# Shaping a minibinder against a DUF3168 protein

The target is a DUF3168 domain-containing protein. Its binding site spans beta strands, a helix and a loop, mixing phenylalanines with polar and charged residues.

Target sequence: MTEAPYAALTPVQAAVYAALTSDLLLTDMITGVFDDVPEDVVRPYVAFGESTETPDNAHGQFGRETVLTLDIWSEYGGFAEANAIAFRLNELLDQQPLVITGCRHVYTAFEFAATFRDPDKPDLRHAFTRFRIVTSKE

Starting 70-residue minibinder: QEIFRVITDDGQEIPILADPPLLRKILKKLREARKELKEKGQELTLEKVIEKLDEIVEEAKSELEVEASR

Folding the sequences together gives this model.
Amino acid sequence: MTEAPYAALTPVQAAVYAALTSDLLLTDMITGVFDDVPEDVVRPYVAFGESTETPDNAHGQFGRETVLTLDIWSEYGGFAEANAIAFRLNELLDQQPLVITGCRHVYTAFEFAATFRDPDKPDLRHAFTRFRIVTSKE
Amino acid sequence: QEIFRVITDDGQEIPILADPPLLRKILKKLREARKELKEKGQELTLEKVIEKLDEIVEEAKSELEVEASR
């Protein structure tokens, strides 16, 4: 008996995916938004990074808090492209409503972004952005 | 939100974007981390920043939330 090799996106992640992929400005800037990044992907792109979910009873007895990382990979030869994508992610998500299946969205807050250059590939930049997403029971 | 660049001991530039209160705390904690590493004969390298940054940001955010509740 084999178990399924992967799980679908959580409802929170799915809502973020929909918000990002429906935005024409962002989708014009990137080749895609991925959970599993294809081997032959073309940069720049956004990918789901680490996600953690913890109880947050301040927003009702069954409130949840998700800390979500979105990774940006850019091959521009500088920080401008990665930072522009991070800024658009911030515009789309920070303090903006999400439609989340099975729960009520309370808020999304941008926390920070950091952009790292790759030591071996001089044009490559890896940025990650961190958001906090608070939900409650419907 | 503001961008500030951190320069590591191995010469790498790291732009960090955050709201000013959070950014100030992140920078303070990075300076503290650099000092701790130096006491152990080590440097604040790009790898160390990558390893430490999530924890530093979470600590800084928690401190701001406590301060805001006063």

All structures and outcomes here are computed rather than measured, so every verdict on binding is a prediction.

The binder's second strand pairs with the target's backbone at Ala113 and Thr115, while its second helix lies across target Phe112 and Phe116. Each design makes substitutions in the best binder so far, called the incumbent.

## 1. Positions 18 and 53

Problem: What follows from changing alanine 18 to serine in the second strand and leucine 53 to proline in the second helix?

Solution: The design ranks far worse and cannot be reliably placed on the target. Both original residues touch target Phe112. Proline probably disrupts the helix, though serine may share the blame.

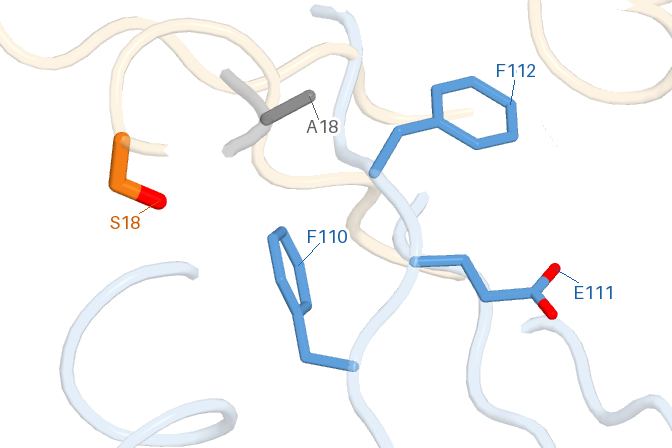
Alanine 18 to serine, overlaid on the earlier pose near target Phe112, with the old side chain gray, the new orange and target residues blue. These views use one predicted model apiece and draw its polar contacts as dashes; the text counts only contacts that most of the models share.

## 2. Position 13

Problem: How does glutamate 13 to tryptophan, in the second strand, fare?

Solution: It comes out behind in the prediction. Either side chain rests against target Phe79, so the large ring finds no new partner. The contacts leave the loss unexplained.

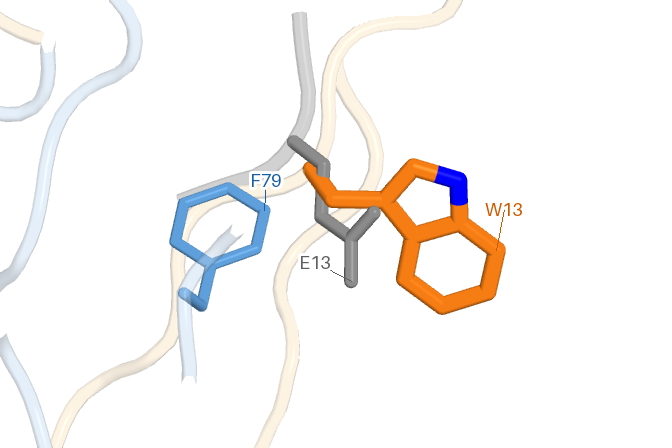
Glutamate 13 to tryptophan beside target Phe79.

## 3. Position 16

Problem: What does isoleucine 16 to asparagine do in the same strand?

Solution: The design is predicted to bind far worse, with no dependable binding arrangement. Isoleucine only grazes target Ala113 and Ala114, but its branched, nonpolar side chain favors strands. Asparagine may destabilize the segment that pairs with the target.

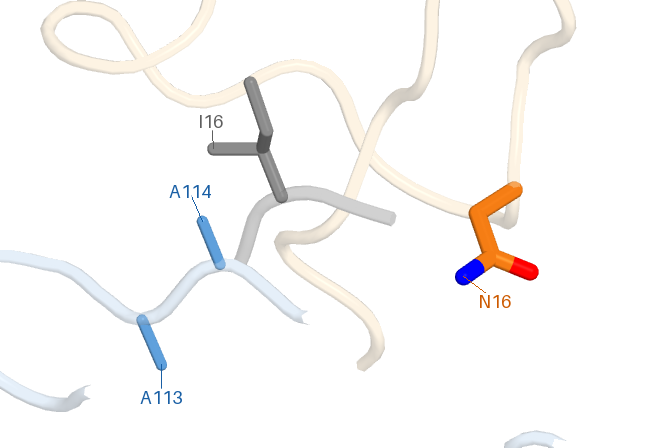
Isoleucine 16 to asparagine, overlaid on the earlier pose near target Ala113 and Ala114.

## 4. Positions 1 and 17

Problem: What about glutamine 1 to leucine, at the chain's tip, with leucine 17 to valine in the second strand?

Solution: The pair ranks worse. Both positions still touch target Phe110, but the hydrogen bond from binder Gln1 to target Asn90 disappears. Binder Ala18 and Leu22 also lose target Phe112 and Glu111, respectively. Either substitution could be responsible.

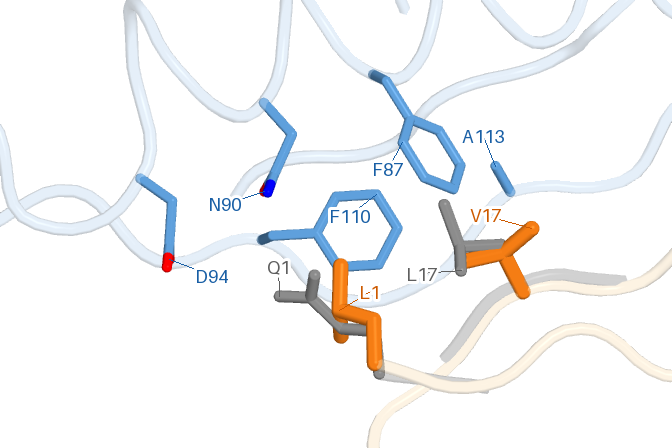
Leucine 17 to valine and glutamine 1 to leucine near target Asn90, Phe110 and Ala113.

## 5. Positions 17 and 57

Problem: How does leucine 17 to lysine combine with valine 57 to isoleucine in the second helix?

Solution: Predicted binding is far worse, and the binder's placement becomes uncertain. The original residues meet target Phe110 and Phe112, respectively. Burying lysine's charge on this nonpolar surface is plausibly costly, although isoleucine's effect cannot be separated.

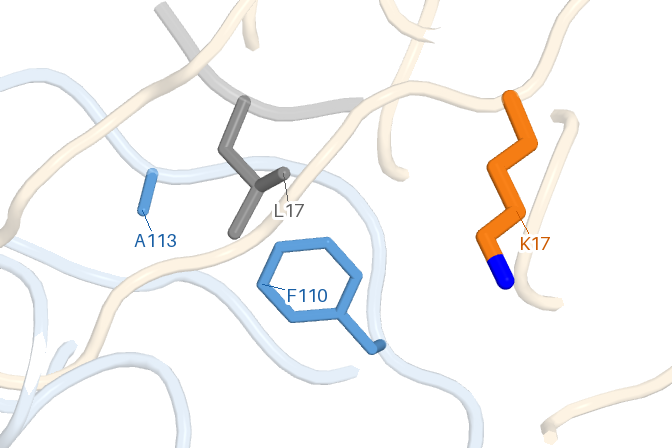
Leucine 17 to lysine, overlaid on the earlier pose near target Phe110 and Ala113.

## 6. Positions 1 and 17

Problem: Where do glutamine 1 to asparagine and leucine 17 to methionine leave the design?

Solution: It ranks about level, and the incumbent stays. Flexible methionine keeps target Phe110 and also reaches Phe87, while the shorter asparagine loses the hydrogen bond to target Asn90. Gain and loss may cancel.

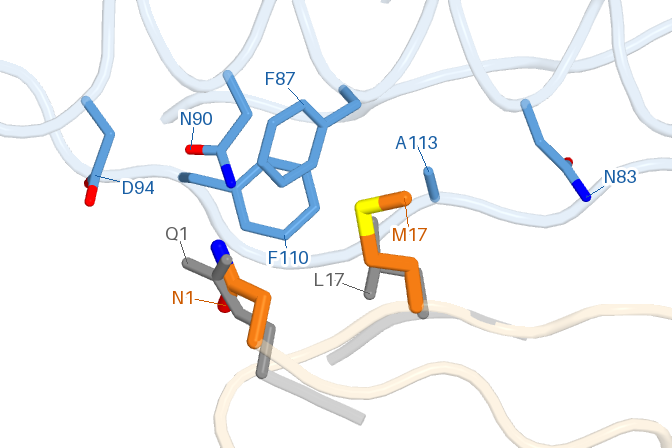
Leucine 17 to methionine and glutamine 1 to asparagine near target Phe87, Asn90 and Phe110.

## 7. Positions 14 and 17

Problem: What happens when the second strand takes isoleucine 14 to tyrosine and leucine 17 to alanine?

Solution: The design comes out far behind in the prediction, without a convincing docked arrangement. The original side chains cover target Phe116 and Phe110, respectively. Tyrosine may crowd its site, alanine may leave a gap, or both.

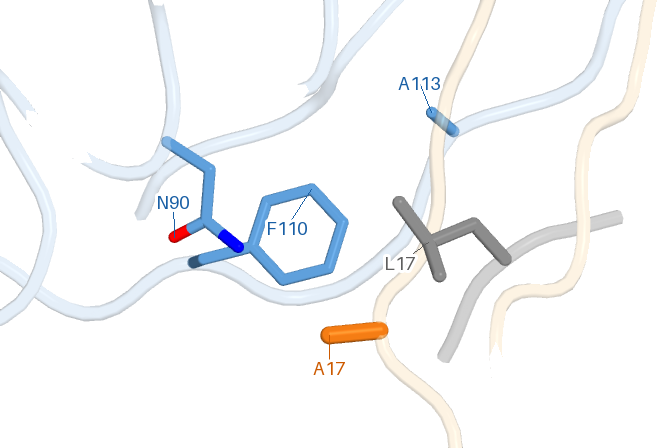
Leucine 17 to alanine, overlaid on the earlier pose near target Phe110 and Ala113.

## 8. Position 15

Problem: What is the effect of proline 15 to histidine, within the second strand?

Solution: The design ranks far better and becomes the incumbent. Histidine preserves proline's contact with target Phe79 and the backbone hydrogen bond to Thr115, gives up packing against Thr115, and adds a hydrogen bond to target Asn83.

Nearby, binder Gln1, Ile3 and Ile14 settle against target Asn90, Asn83 and Ala114, respectively. The new bond and a strand freed from proline's constraint probably outweigh losses elsewhere, including binder Glu58's salt bridge to target Arg130.

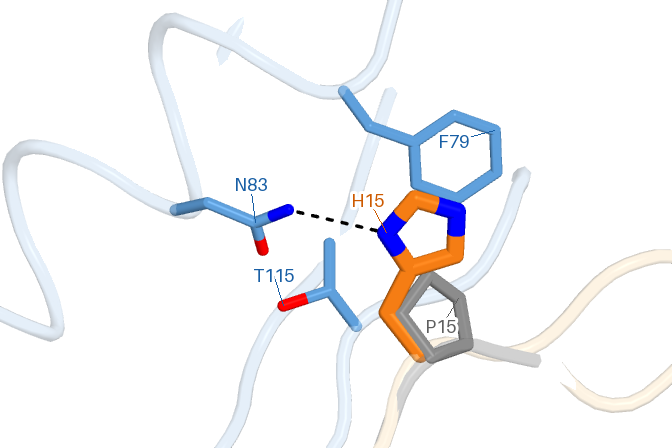
Proline 15 to histidine among target Phe79, Asn83 and Thr115.

## 9. Position 13

Problem: With binder His15 in place, how does glutamate 13 to leucine fare?

Solution: It is predicted to bind worse. Leucine still meets target Phe79, while binder Gln1 stops packing against target Asn90. Since tryptophan also falls behind, a neighboring aromatic ring seems insufficient reason to make this position hydrophobic.

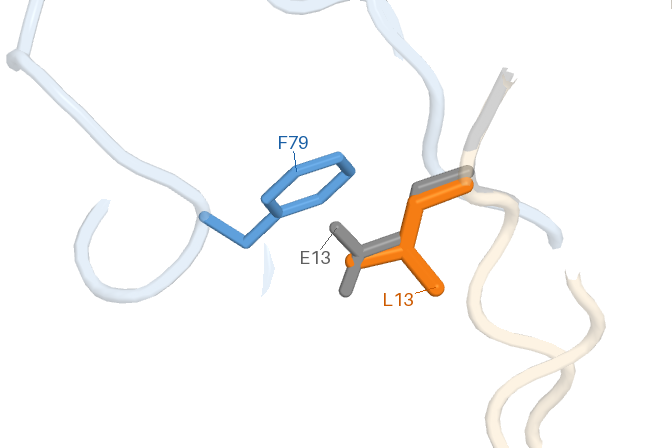
Glutamate 13 to leucine beside target Phe79.

## 10. Position 47

Problem: What does glutamate 47 to arginine, a charge reversal in the second helix, do?

Solution: The ranking hardly moves, so the incumbent remains. Glutamate has no lasting target contact, whereas arginine forms a salt bridge with Asp120 in the target's loop. Competition from water may limit that bridge's value.

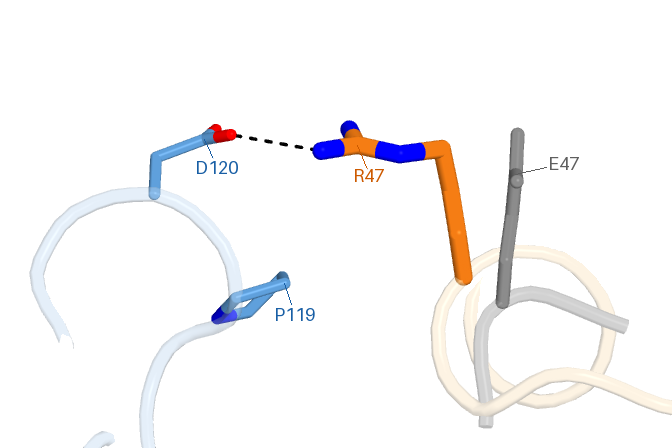
Glutamate 47 to arginine near target Pro119 and Asp120.

## 11. Positions 16 and 17

Problem: How do isoleucine 16 to methionine and leucine 17 to phenylalanine fare together?

Solution: They rank far worse. Methionine engages target Phe112 and Ala114, and phenylalanine adds target Ala86 and Phe87 to leucine's contacts. However, binder Ile14 loses target Ala114 and Phe116. The new side chains may shift the strand, gaining local contact at the expense of overall fit.

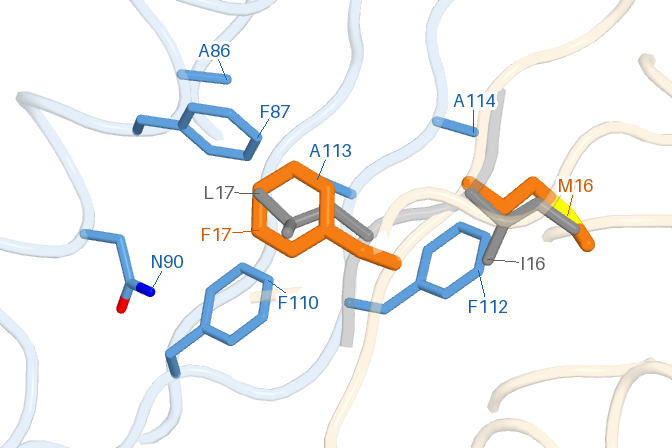
Leucine 17 to phenylalanine and isoleucine 16 to methionine near target Phe87, Phe110 and Phe112.

## 12. Position 3

Problem: What about isoleucine 3 to phenylalanine, in the first strand?

Solution: Predicted binding is about the same, and the incumbent holds. The ring keeps target Asn83 and adds Ala86, Phe87 and Ala113. Meanwhile, binder Leu17 and Gln1 lose packing against target Ala113 and Asn90, suggesting that contact is merely redistributed.

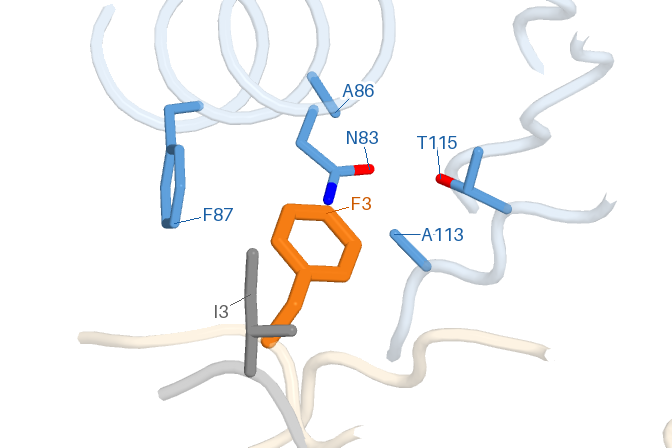
Isoleucine 3 to phenylalanine among target Asn83, Ala86, Phe87 and Ala113.

## 13. Positions 13 and 57

Problem: What results from glutamate 13 to phenylalanine with valine 57 to leucine?

Solution: The design falls far behind in the prediction. Position 13 still touches target Phe79, and leucine extends beyond target Phe112 to Glu111 and Arg130. Yet binder Ile14 loses its packing, and binder Glu58 its salt bridge to target Arg132. The interface appears to shift, through either substitution or both.

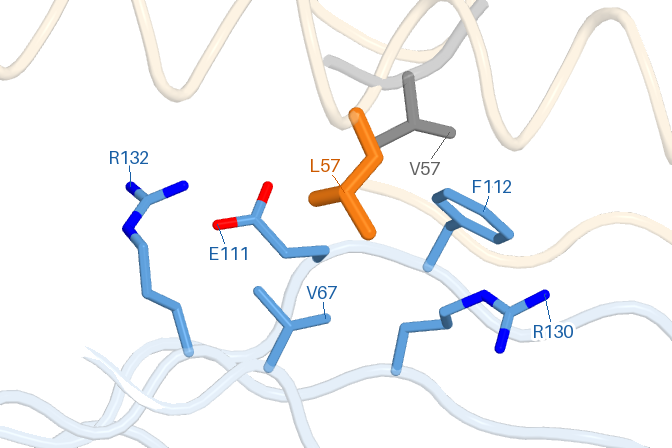
Valine 57 to leucine near target Glu111, Phe112 and Arg130, with the old binder overlaid on the new pose.

## 14. Positions 54 and 61

Problem: How do aspartate 54 to tyrosine and lysine 61 to threonine, both in the second helix, perform?

Solution: The design ranks worse. Tyrosine leans on target Phe128 and threonine hydrogen-bonds to target Arg132, but the original residues' salt bridges to target Arg130 and Glu111 vanish. Losing these charge pairs together may be costly, even though binder Glu58 regains target Arg130.

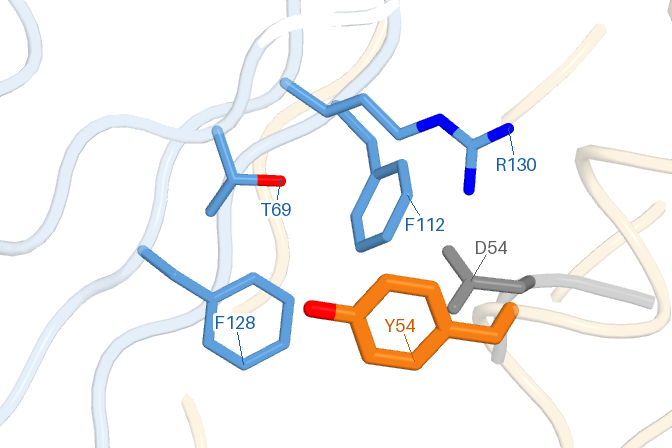
Aspartate 54 to tyrosine near target Phe112, Phe128 and Arg130.

## 15. Positions 17 and 47

Problem: What happens when leucine 17 to methionine accompanies glutamate 47 to arginine?

Solution: The pair comes out ahead in the prediction, and both substitutions join His15 in the new incumbent. Methionine keeps leucine's contacts and adds target Phe87. Arginine bridges to target Asp120, lies against Pro119 and hydrogen-bonds to its backbone, while binder Ile50 also reaches that proline.

Each substitution appears earlier in a design that only ties. Modest gains at separate parts of the site may add up, but neither can claim the credit alone.

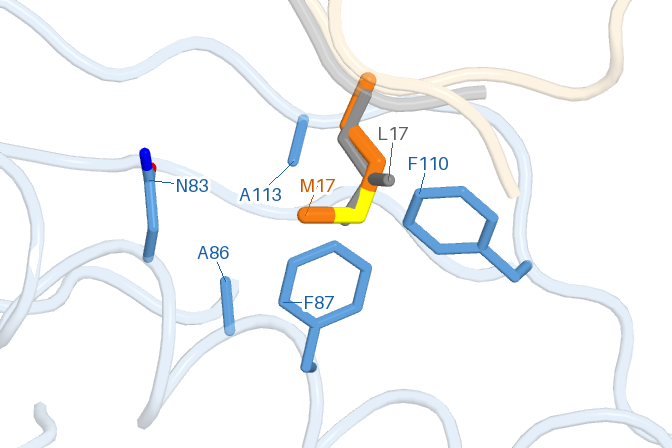
Leucine 17 to methionine among target Phe87, Phe110 and Ala113.

## 16. Position 61

Problem: How does lysine 61 to leucine compare with this incumbent?

Solution: It ranks about the same and is not kept. Leucine still touches target Glu111 but forfeits the salt bridge. Relief from repulsion by target Arg132, and a restored bridge from binder Glu58 to target Arg130, may compensate.

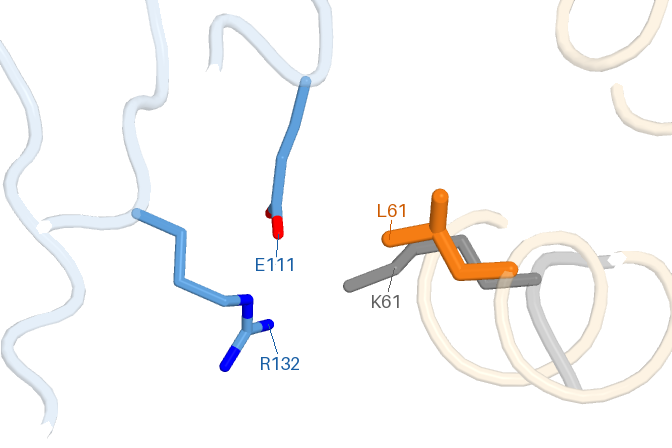
Lysine 61 to leucine near target Glu111 and Arg132.

## 17. Position 14

Problem: What does isoleucine 14 to leucine do in the second strand?

Solution: The prediction is essentially unchanged, and the incumbent stays. Leucine retains target Phe116 but loses Ala114, suggesting that covering the aromatic ring is this position's more important job.

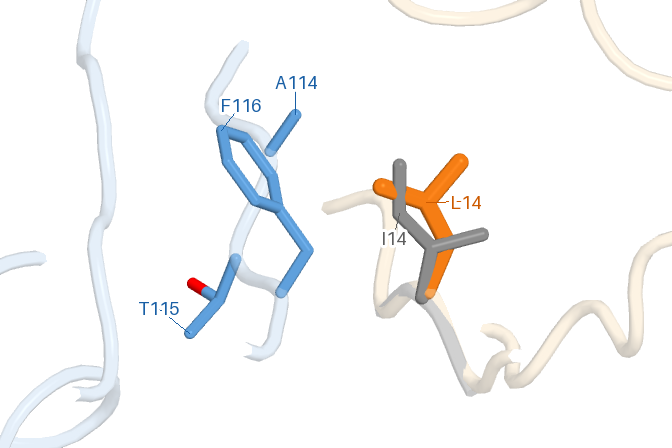
Isoleucine 14 to leucine beside target Ala114 and Phe116.

## 18. Position 61

Problem: How does lysine 61 to threonine fare alone?

Solution: It ranks roughly level and is not adopted. Threonine gives up target Glu111 and only brushes Arg132, while binder Ile3 loses target Phe87. Lysine's attraction and repulsion may again cancel. This hints that design 14 suffers from its tyrosine or from the combination, although the incumbent differs.

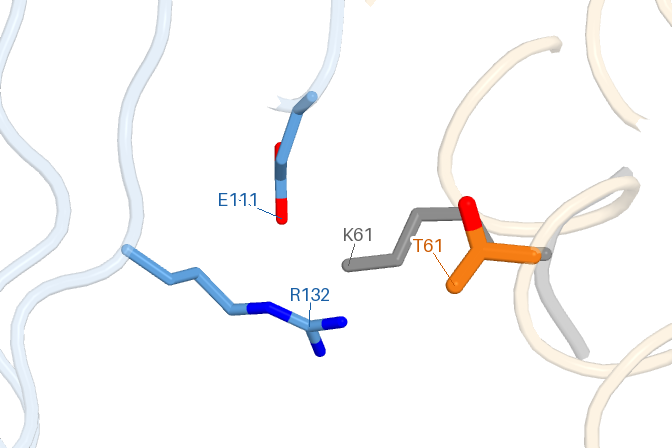
Lysine 61 to threonine near target Glu111 and Arg132.

## 19. Positions 15 and 54

Problem: What follows from histidine 15 to glutamine with aspartate 54 to histidine?

Solution: The design is predicted to bind about as well, leaving the incumbent in place. Glutamine reproduces histidine's contacts, including the hydrogen bond to target Asn83. Binder His54 trades the salt bridge with target Arg130 for hydrogen bonding and touches target Phe112 and Phe128. Binder Ile3 and Met17 lose target Phe87, perhaps offsetting such gains.

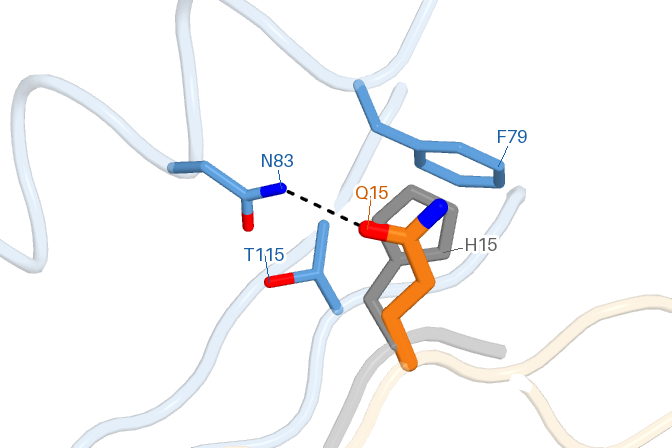
Histidine 15 to glutamine among target Phe79, Asn83 and Thr115.

## What the target asks of a binder

The best overall is design 15, which ranks far better than the start and has a confidently predicted interface. It carries proline 15 to histidine, leucine 17 to methionine and glutamate 47 to arginine.

Final sequence: QEIFRVITDDGQEIHIMADPPLLRKILKKLREARKELKEKGQELTLRKVIEKLDEIVEEAKSELEVEASR

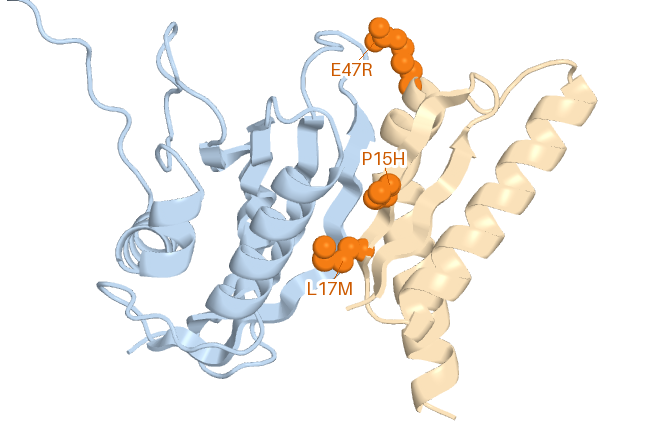
The final complex, with the target pale blue, the binder pale orange and side chains that differ from the start as orange spheres.

The predictions favor a binder strand paired with the target's backbone at Ala113 and Thr115. The clearest gain is at binder position 15, from a side chain that rests on target Phe79 and hydrogen-bonds to Asn83; histidine does this, and glutamine may serve too. Medium-sized nonpolar residues suit the rest of the strand: isoleucine or leucine at 14 over target Phe116, isoleucine at 16, and leucine or methionine at 17 against target Phe110, with methionine also reaching Phe87.

Along the binder's helix, the favored design covers target Phe116 with Leu46 and Ile50, and target Phe112 with Leu53 and Val57. Around them, binder Arg47, Asp54 and Glu58 pair with target Asp120, Arg130 and Arg132, respectively, while position 61 tolerates varied side chains.

The predictions disfavor large hydrophobic residues at binder position 13 and asparagine at 16. Paired substitutions also caution, less certainly, against proline in the helix and charged, small or aromatic residues at 17. Added bulk deserves suspicion whenever it pulls binder Ile14 away from target Phe116.